# Mutating a minibinder against ribosome-binding factor A

The target is ribosome-binding factor A from Bacillota: MPSHKIERITEDIHRELTAVFRELKDPRVQGLVSIVRVDVTNDLSYCTVYVSAMEGLDKAKTAVEGLKSAGGYIRRELGLRLKLRHVPVLLFHATDSIEYGANISRLLSDWKDGEEENGEEHDD

The starting binder has 71 residues: SKMKYFLFFVVRYMYQNKGELMKKFSKKQLRRIMNKLLSLINEEIGKYPDDEELKMMKGYAEMLYEYFMNN

A model of the two together, with the target as the first chain:
Amino acid sequence: MPSHKIERITEDIHRELTAVFRELKDPRVQGLVSIVRVDVTNDLSYCTVYVSAMEGLDKAKTAVEGLKSAGGYIRRELGLRLKLRHVPVLLFHATDSIEYGANISRLLSDWKDGEEENGEEHDD
Amino acid sequence: SKMKYFLFFVVRYMYQNKGELMKKFSKKQLRRIMNKLLSLINEEIGKYPDDEELKMMKGYAEMLYEYFMNN
Repeated sequence: MPSHKIERITEDIHRELTAVFRELKDPRVQGLVSIVRVDVTNDLSYCTVYVSAMEGLDKAKTAVEGLKSAGGYIRRELGLRLKLRHVPVLLFHATDSIEYGANISRLLSDWKDGEEENGEEHDD
Repeated sequence: SKMKYFLFFVVRYMYQNKGELMKKFSKKQLRRIMNKLLSLINEEIGKYPDDEELKMMKGYAEMLYEYFMNN
């Protein structure tokens, strides 16, 4: 079980990096390019940022190129916004797949059978 | 939040597999699926109204919904 301190800073990093990504002007980072996972080492030396794009892996790879190009700026902004003495080294990785595939397929099979107001249809 | 990126992955999965989903599910079943998905996205937007990624995600889900209904 990760510590509550690491969980909190991971959530903070995720939130602030999302905001910083939104402010970037690089066309490679435009569109819905989302941070889907952040892993931070316990000593805060290292932060791996997994990036996915709604359009797919090629877009995510292109976005990562833009993020790497802005890496110094992003790291500086992260430190300022979270008031960190030592900002972790950021590693950006494009990802296409996740562990949810079988669960998502099962979930869709469940959803196809329910009325979707079904959670509360009778109340209306 | 955990719900946000779970929803992101669901929308992305359906977007990348929309052709196969149209073979697997009827149009009526896809309508039910998309109604549920949009309901969950809207609920999350209600919790985090300033989250621009959720609003963008809703846009993708709406485009996907129209795609299923129009073929």

The site combines a target helix bearing I104, L107, L108, W111 and K112 with a surface of strands and loops around L32, S34, V36, M54 and D96. The binder's first helix spans both areas, its second lies against the target helix, and its third meets the region around target L32.

All structures here come from computation, not measurement, as does every verdict on whether binding rises, falls or holds. Each mutant is made from, and compared with, the working design, meaning the best so far.

## 1. R12F

In the binder's first helix, R12 forms a salt bridge with target D96, hydrogen-bonds to S52 and the D96 backbone, and touches M54. Would binding suffer with R12F?

Yes, predicted binding suffers badly, and no reliable complex emerges. Phenylalanine offers neither charge nor hydrogen bonds, which probably leaves this polar spot unsatisfied.

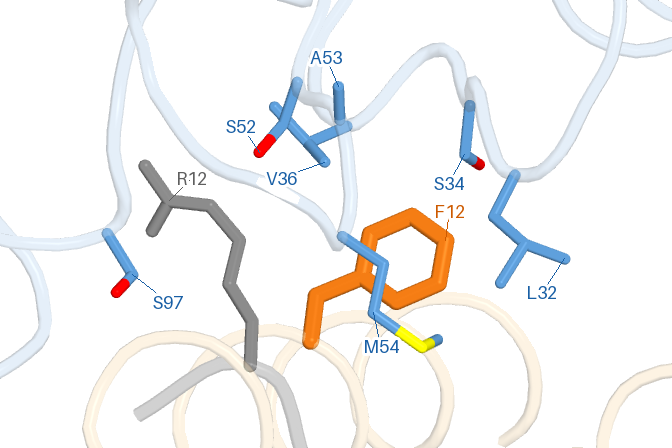
R12F near target S52, A53 and M54, with the old side chain gray, the new one orange and target residues blue. In every panel, a dashed line is a polar contact in that particular model; only those that persist from model to model count as bonds in the text.

## 2. R32H

R32, in the binder's second helix, lies against target K112 and hydrogen-bonds to its backbone. Does R32H hurt binding?

No, it is predicted to be essentially neutral, and R32 stays. Histidine loses the hydrogen bond but touches target K112, D113 and G114, suggesting that the bond is dispensable.

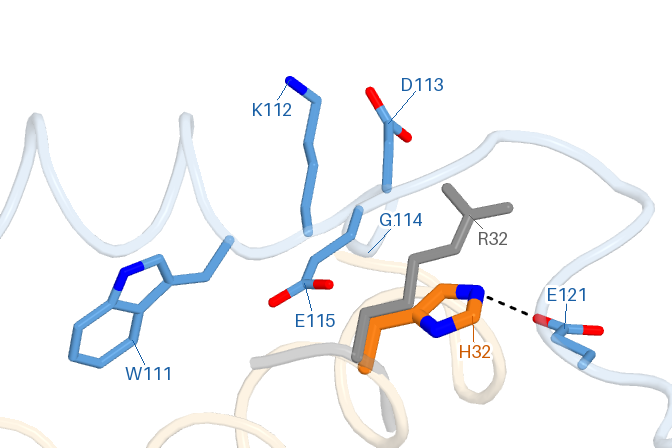
R32H beside target K112, D113 and G114.

## 3. F25V

From the loop after the binder's first helix, F25 rests on target L108, S109 and K112. How does F25V rate as a modification?

Very harmful, by prediction. The binder can no longer be placed with confidence. Valine may be too short to reach across the surface that the ring covers.

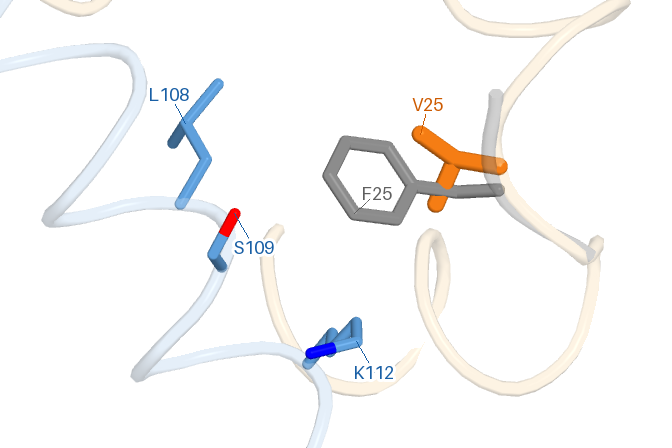
F25V laid onto the earlier pose, near target L108, S109 and K112.

## 4. F9L+Y13S+E53T

Binder F9 touches target V36, I98 and Y100, and binder Y13 touches I104 and L108. In the binder's third helix, E53 meets target T18 and L32 and hydrogen-bonds to S34. Is binding preserved in F9L+Y13S+E53T?

No, predicted binding drops sharply, with no dependable pose. Shrinking three interface residues probably removes too much packing, but the blame cannot be apportioned.

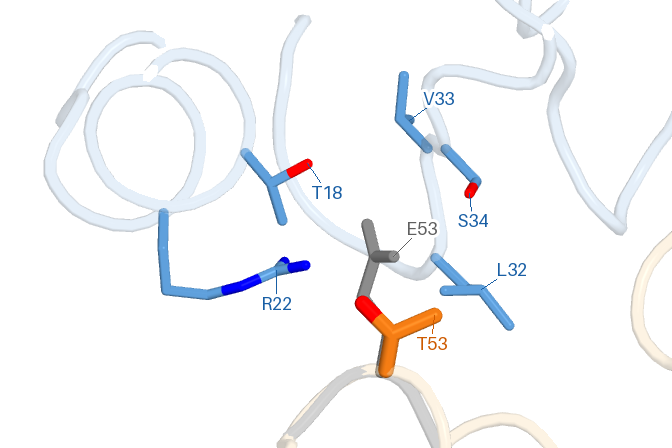
E53T laid onto the earlier pose, near target T18, L32 and S34.

## 5. Q29E

Q29, in the binder's second helix, touches target K112. If Q29E were made, would binding suffer?

No, it is expected to hold steady, and Q29 stays. Glutamate still touches target K112 but also lies near the acidic D113, so attraction and repulsion may cancel.

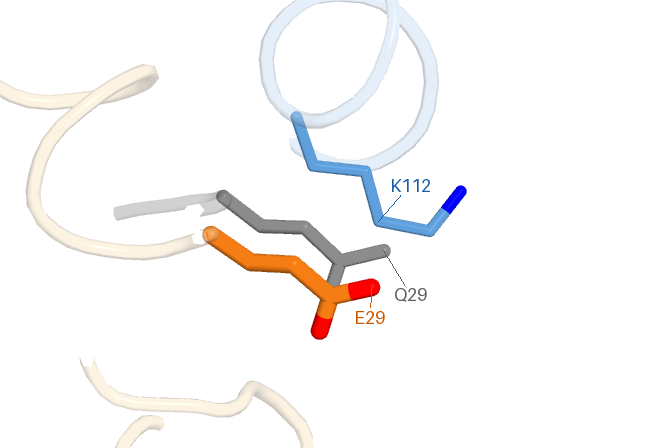
Q29E beside target K112.

## 6. M14I

M14, in the binder's first helix, sits against target L108. Does M14I hurt binding?

No, it is predicted to help, and M14I enters the working design. Isoleucine touches the same leucine, so the contacts do not explain the gain. A less flexible hydrophobic side chain may cost less to hold in place.

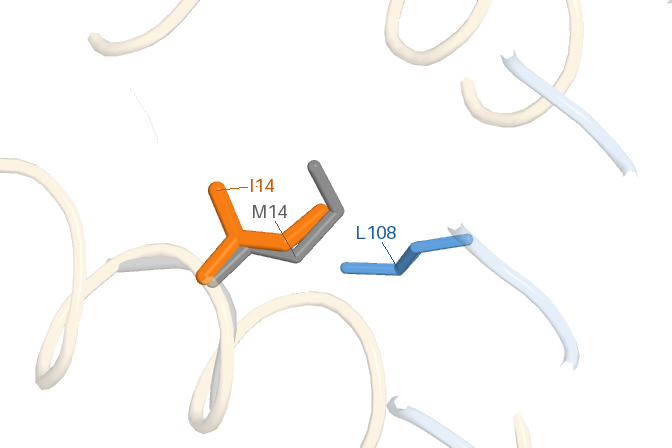
M14I beside target L108.

## 7. I33A

I33, in the binder's second helix, nestles among target L108, W111 and K112. How does I33A rate?

Harmful, the prediction says. Alanine reaches only target W111, and binder Y13 and F25 lose touch with target S105 and S109, respectively. A lone methyl group probably leaves a gap in this hydrophobic patch.

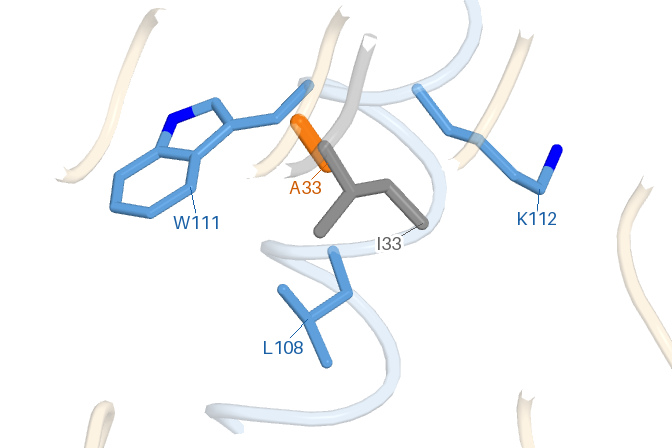
I33A among target L108, W111 and K112.

## 8. F9E

In the working design, first-helix F9 rests on target V36 and Y100. Is binding preserved with F9E?

Yes, predicted binding is essentially preserved, though F9 is retained. Glutamate only grazes target V36, S52, I98, E99 and I104. Binder Y5 trades its contacts with target H14 for a hydrogen bond to the V36 backbone, and binder Y13 reaches target I98. These adjustments may offset the lost ring.

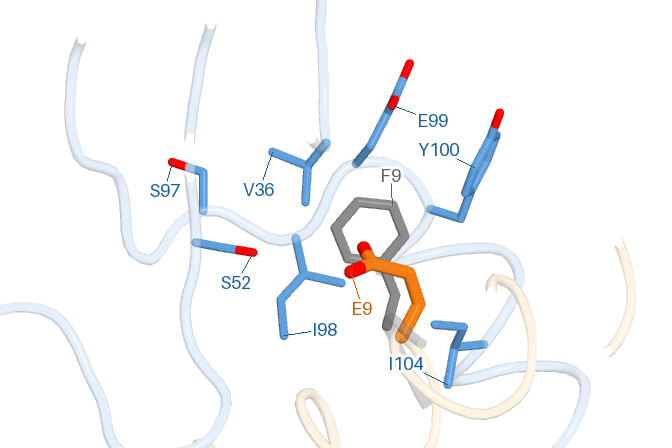
F9E near target V36, I98, E99 and Y100.

## 9. R12K

Binder R12 now hydrogen-bonds to target S52 and touches M54 and D96. Would binding suffer with R12K?

No, predicted binding improves greatly, and R12K is carried forward. Lysine forms a salt bridge with target D96, hydrogen-bonds to the A53 backbone, and lies against M54 and I98. Nearby, binder Q16 gains a hydrogen bond to target D96, while binder F9 and Y13 reach target E99 and I98, respectively. The shorter side chain seems to place its charge better while letting its neighbors close in.

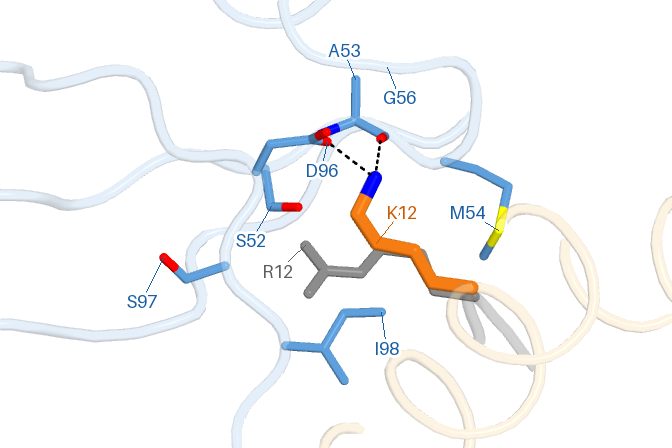
R12K among target A53, M54, D96 and I98.

## 10. I33W

Binder I33 still contacts target L108, W111 and K112. Does I33W hurt binding?

Yes, severely in the prediction, which yields no trustworthy complex. Tryptophan is probably too bulky. Since alanine also does worse, the space appears to suit a medium-sized hydrophobic residue.

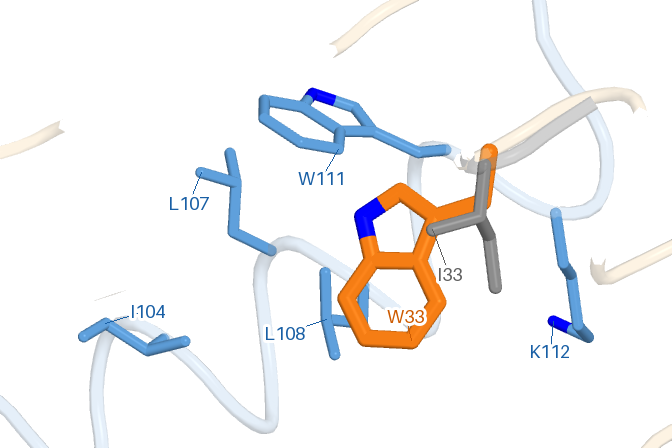
I33W laid onto the earlier pose, near target L108, W111 and K112.

## 11. M56Y

M56, in the binder's third helix, covers target loop residues G31 and L32. How does M56Y rate?

Harmful, as modelled. Tyrosine touches the same pair, and binder K28 gains a contact with target D123, so the contacts leave the decline unexplained. Flexible methionine may follow the loop's shape better than a rigid ring.

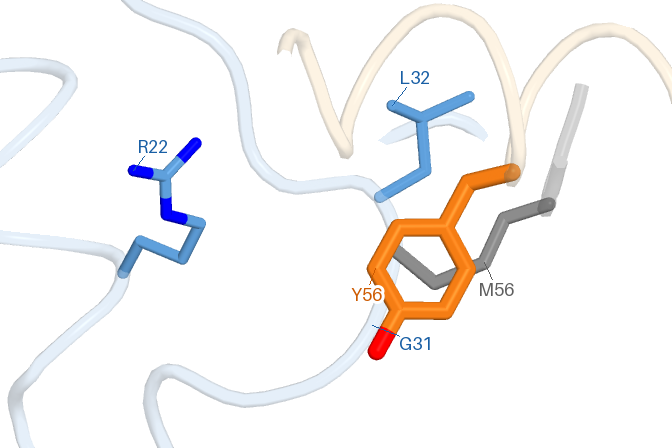
M56Y near target R22, G31 and L32.

## 12. K12Y

Binder K12 pairs with target D96, bonds to the A53 backbone, and touches M54 and I98. Is binding preserved with K12Y?

No, predicted binding is greatly reduced. Tyrosine touches target M54 and D96, but the salt bridge and backbone bond vanish, as does binder Q16's bond to D96. A new hydrogen bond from binder Y15 to target E55 does not make up the difference. Together with R12F, this points to a need for positive charge here.

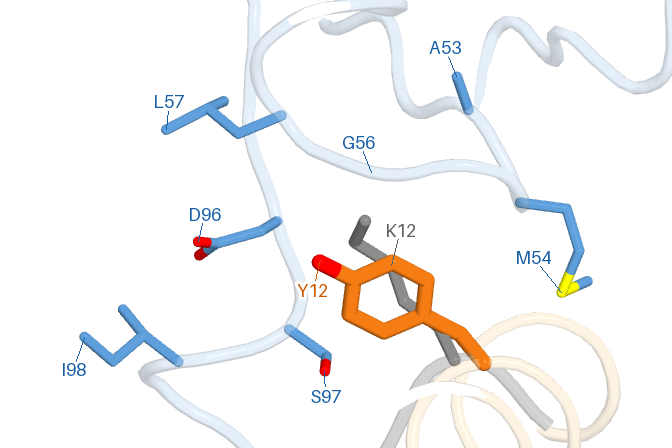
K12Y among target A53, M54, D96 and I98.

## 13. F25Q

Binder F25 now lies against target S109 and K112. If F25Q were made, would binding suffer?

Yes, it is predicted to suffer heavily. Glutamine hydrogen-bonds to target K112 but leaves S109, and binder L21 loses target L108, among other lost contacts. A hydrogen bond apparently cannot replace the ring's broad surface.

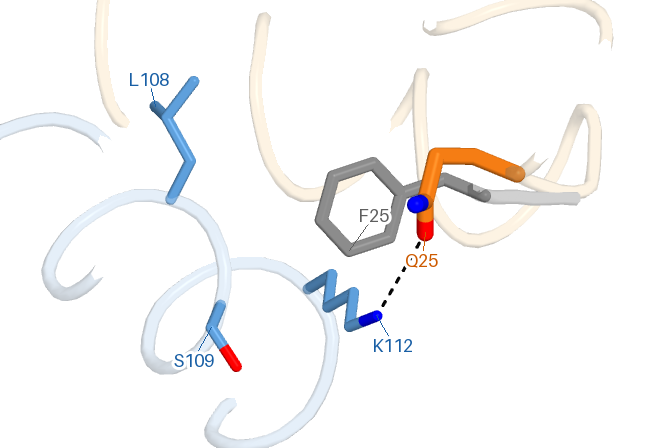
F25Q near target L108, S109 and K112.

## 14. Y5A+I14E+E53R

Binder Y5 touches target V36, and binder I14 touches L108. Binder E53 now forms a salt bridge with target R22, bonds to S34 and meets L32. Does Y5A+I14E+E53R hurt binding?

Yes, the predicted loss is large, and the binder's placement becomes uncertain. A charge against target L108, repulsion from target R22 and lost packing on V36 are all plausible causes, but none is tested alone.

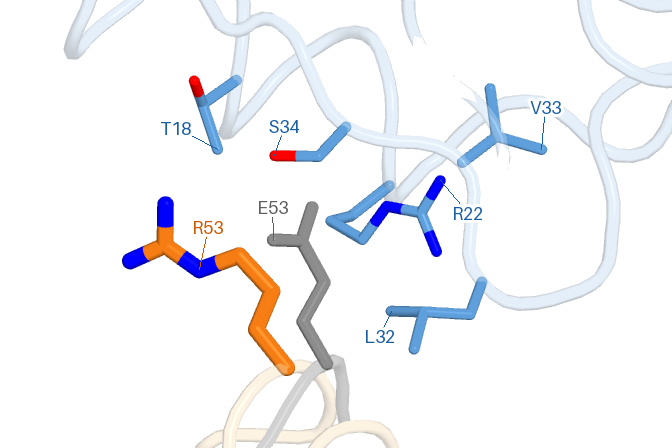
E53R laid onto the earlier pose, near target R22, L32 and S34.

## 15. F9K

Binder F9 now contacts target V36, I98, E99 and Y100. How does F9K rate?

Very harmful, according to the prediction. Lysine merely brushes target Y100 and I104. Binder Y13 loses target I98, and binder E53 loses its bonds to target R22 and S34. Losing the ring may not be the whole story, since glutamate is tolerated in the earlier design with R12. Perhaps a positive charge one turn from binder K12 unsettles the region.

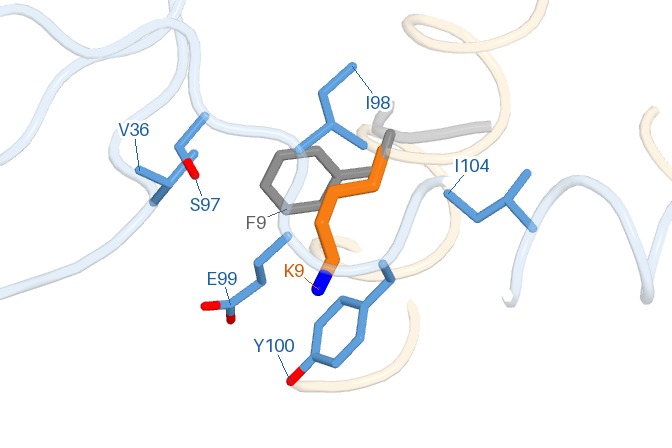
F9K near target V36, E99, Y100 and I104.

## 16. F25V

With I14 and K12 in the working design, binder F25 rests on target S109 and K112. Is binding preserved with F25V in this setting?

No, predicted binding again falls steeply, without a credible pose. The gains in the first helix apparently do not relieve the need for a ring in this loop.

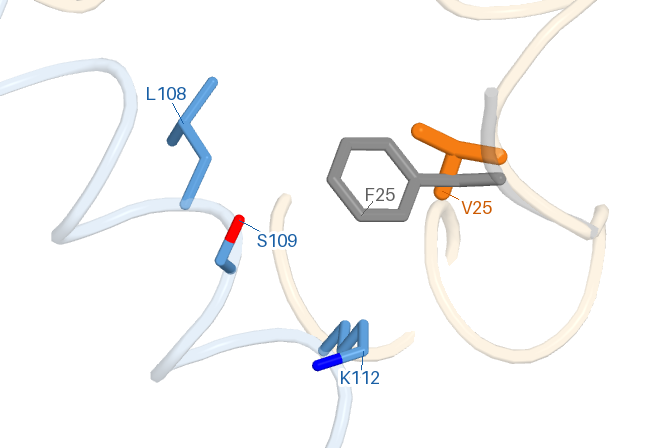
F25V laid onto the earlier pose, beside target L108, S109 and K112.

## 17. F8W+K28H+E53Y

Binder F8 sits among target L32, S34, V36, S52 and M54. Binder K28 and E53 form salt bridges with target D123 and R22, respectively, and E53 also bonds to S34. Would binding suffer with F8W+K28H+E53Y?

Yes, a large loss is predicted. Tryptophan gains target A53 but gives up L32 and V36, and histidine makes no lasting contact. Tyrosine touches target R22 and L32 and bonds to the V33 backbone. Both salt bridges disappear, along with binder Q16's bond to target D96. Altered packing and lost charge pairs could each contribute.

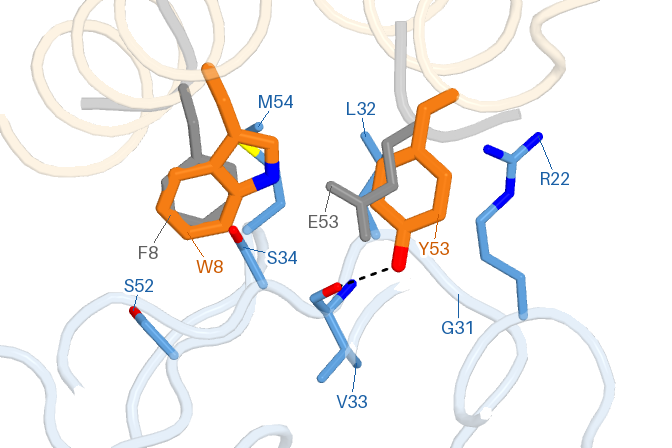
F8W and E53Y near target R22, L32, V33, S34 and M54.

## 18. Y15A

Y15, in the binder's first helix, leans on target E55. Does Y15A hurt binding?

Yes, predicted binding suffers. Alanine has no consistent contact with the target, and binder Y5 loses target V36. The tyrosine may help seat this helix.

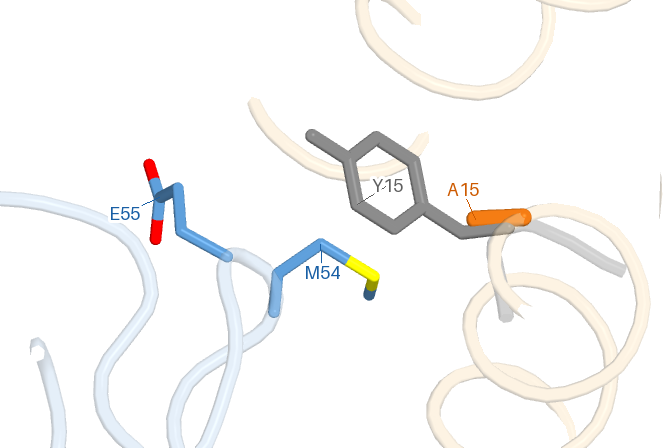
Y15A near target M54 and E55.

## 19. Y5I+F25Y+R31E

Binder Y5 touches target V36, binder F25 touches S109 and K112, and binder R31, in the second helix, has no regular target partner. How does Y5I+F25Y+R31E rate?

Beneficial, by prediction, and all three mutations are kept. Isoleucine maintains the contact with target V36, and glutamate stays off the interface. Tyrosine keeps a ring against target K112 and adds a hydrogen bond to the S109 backbone. That bond is a plausible source of the gain, but no mutant isolates it.

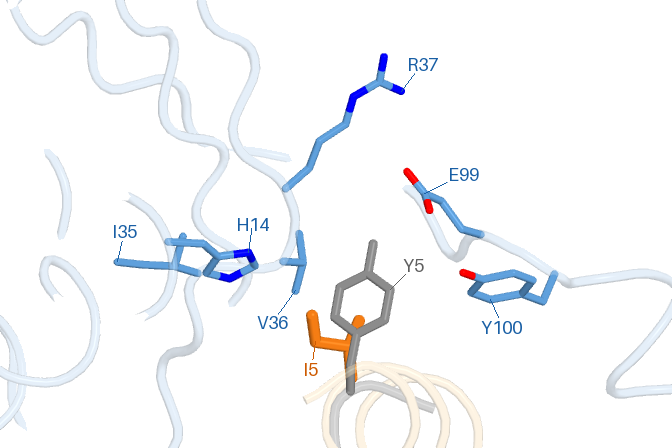
Y5I near target H14, I35 and V36.

## What the target wants

The best design carries Y5I+R12K+M14I+F25Y+R31E. It is predicted to bind far better than the start, and its interface is modelled with confidence.

Its sequence is: SKMKIFLFFVVKYIYQNKGELMKKYSKKQLERIMNKLLSLINEEIGKYPDDEELKMMKGYAEMLYEYFMNN

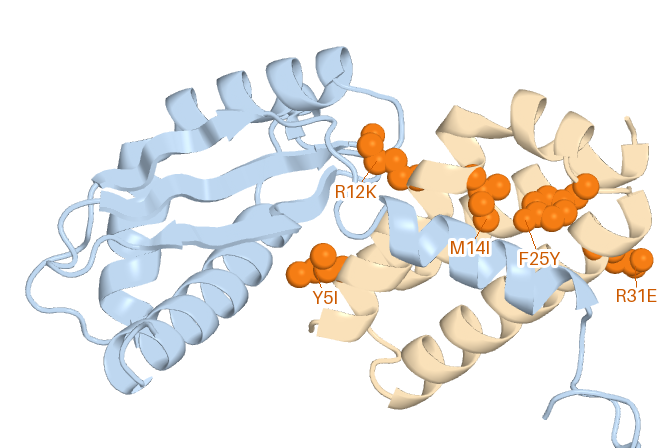
The final complex, with the target pale blue, the binder pale orange and side chains that differ from the start as orange spheres.

The predictions favor a positive charge at binder position 12, facing target D96, with lysine well ahead of arginine. Along the target helix, they favor an aromatic ring at binder position 25 and medium-sized hydrophobic residues at 14 and 33, where isoleucine is the best of those tried. Against the target loops, binder Y15 and M56 are worth keeping. Binder F8, Y13 and E53 also help form the modelled interface, though they are changed only in combinations, so their individual weight is unknown.

The same predictions argue against aromatic residues at binder position 12, valine or glutamine at 25, very small or very large side chains at 33, and lysine at 9. They leave some freedom at 29 and 32, where Q29E and R32H make little difference.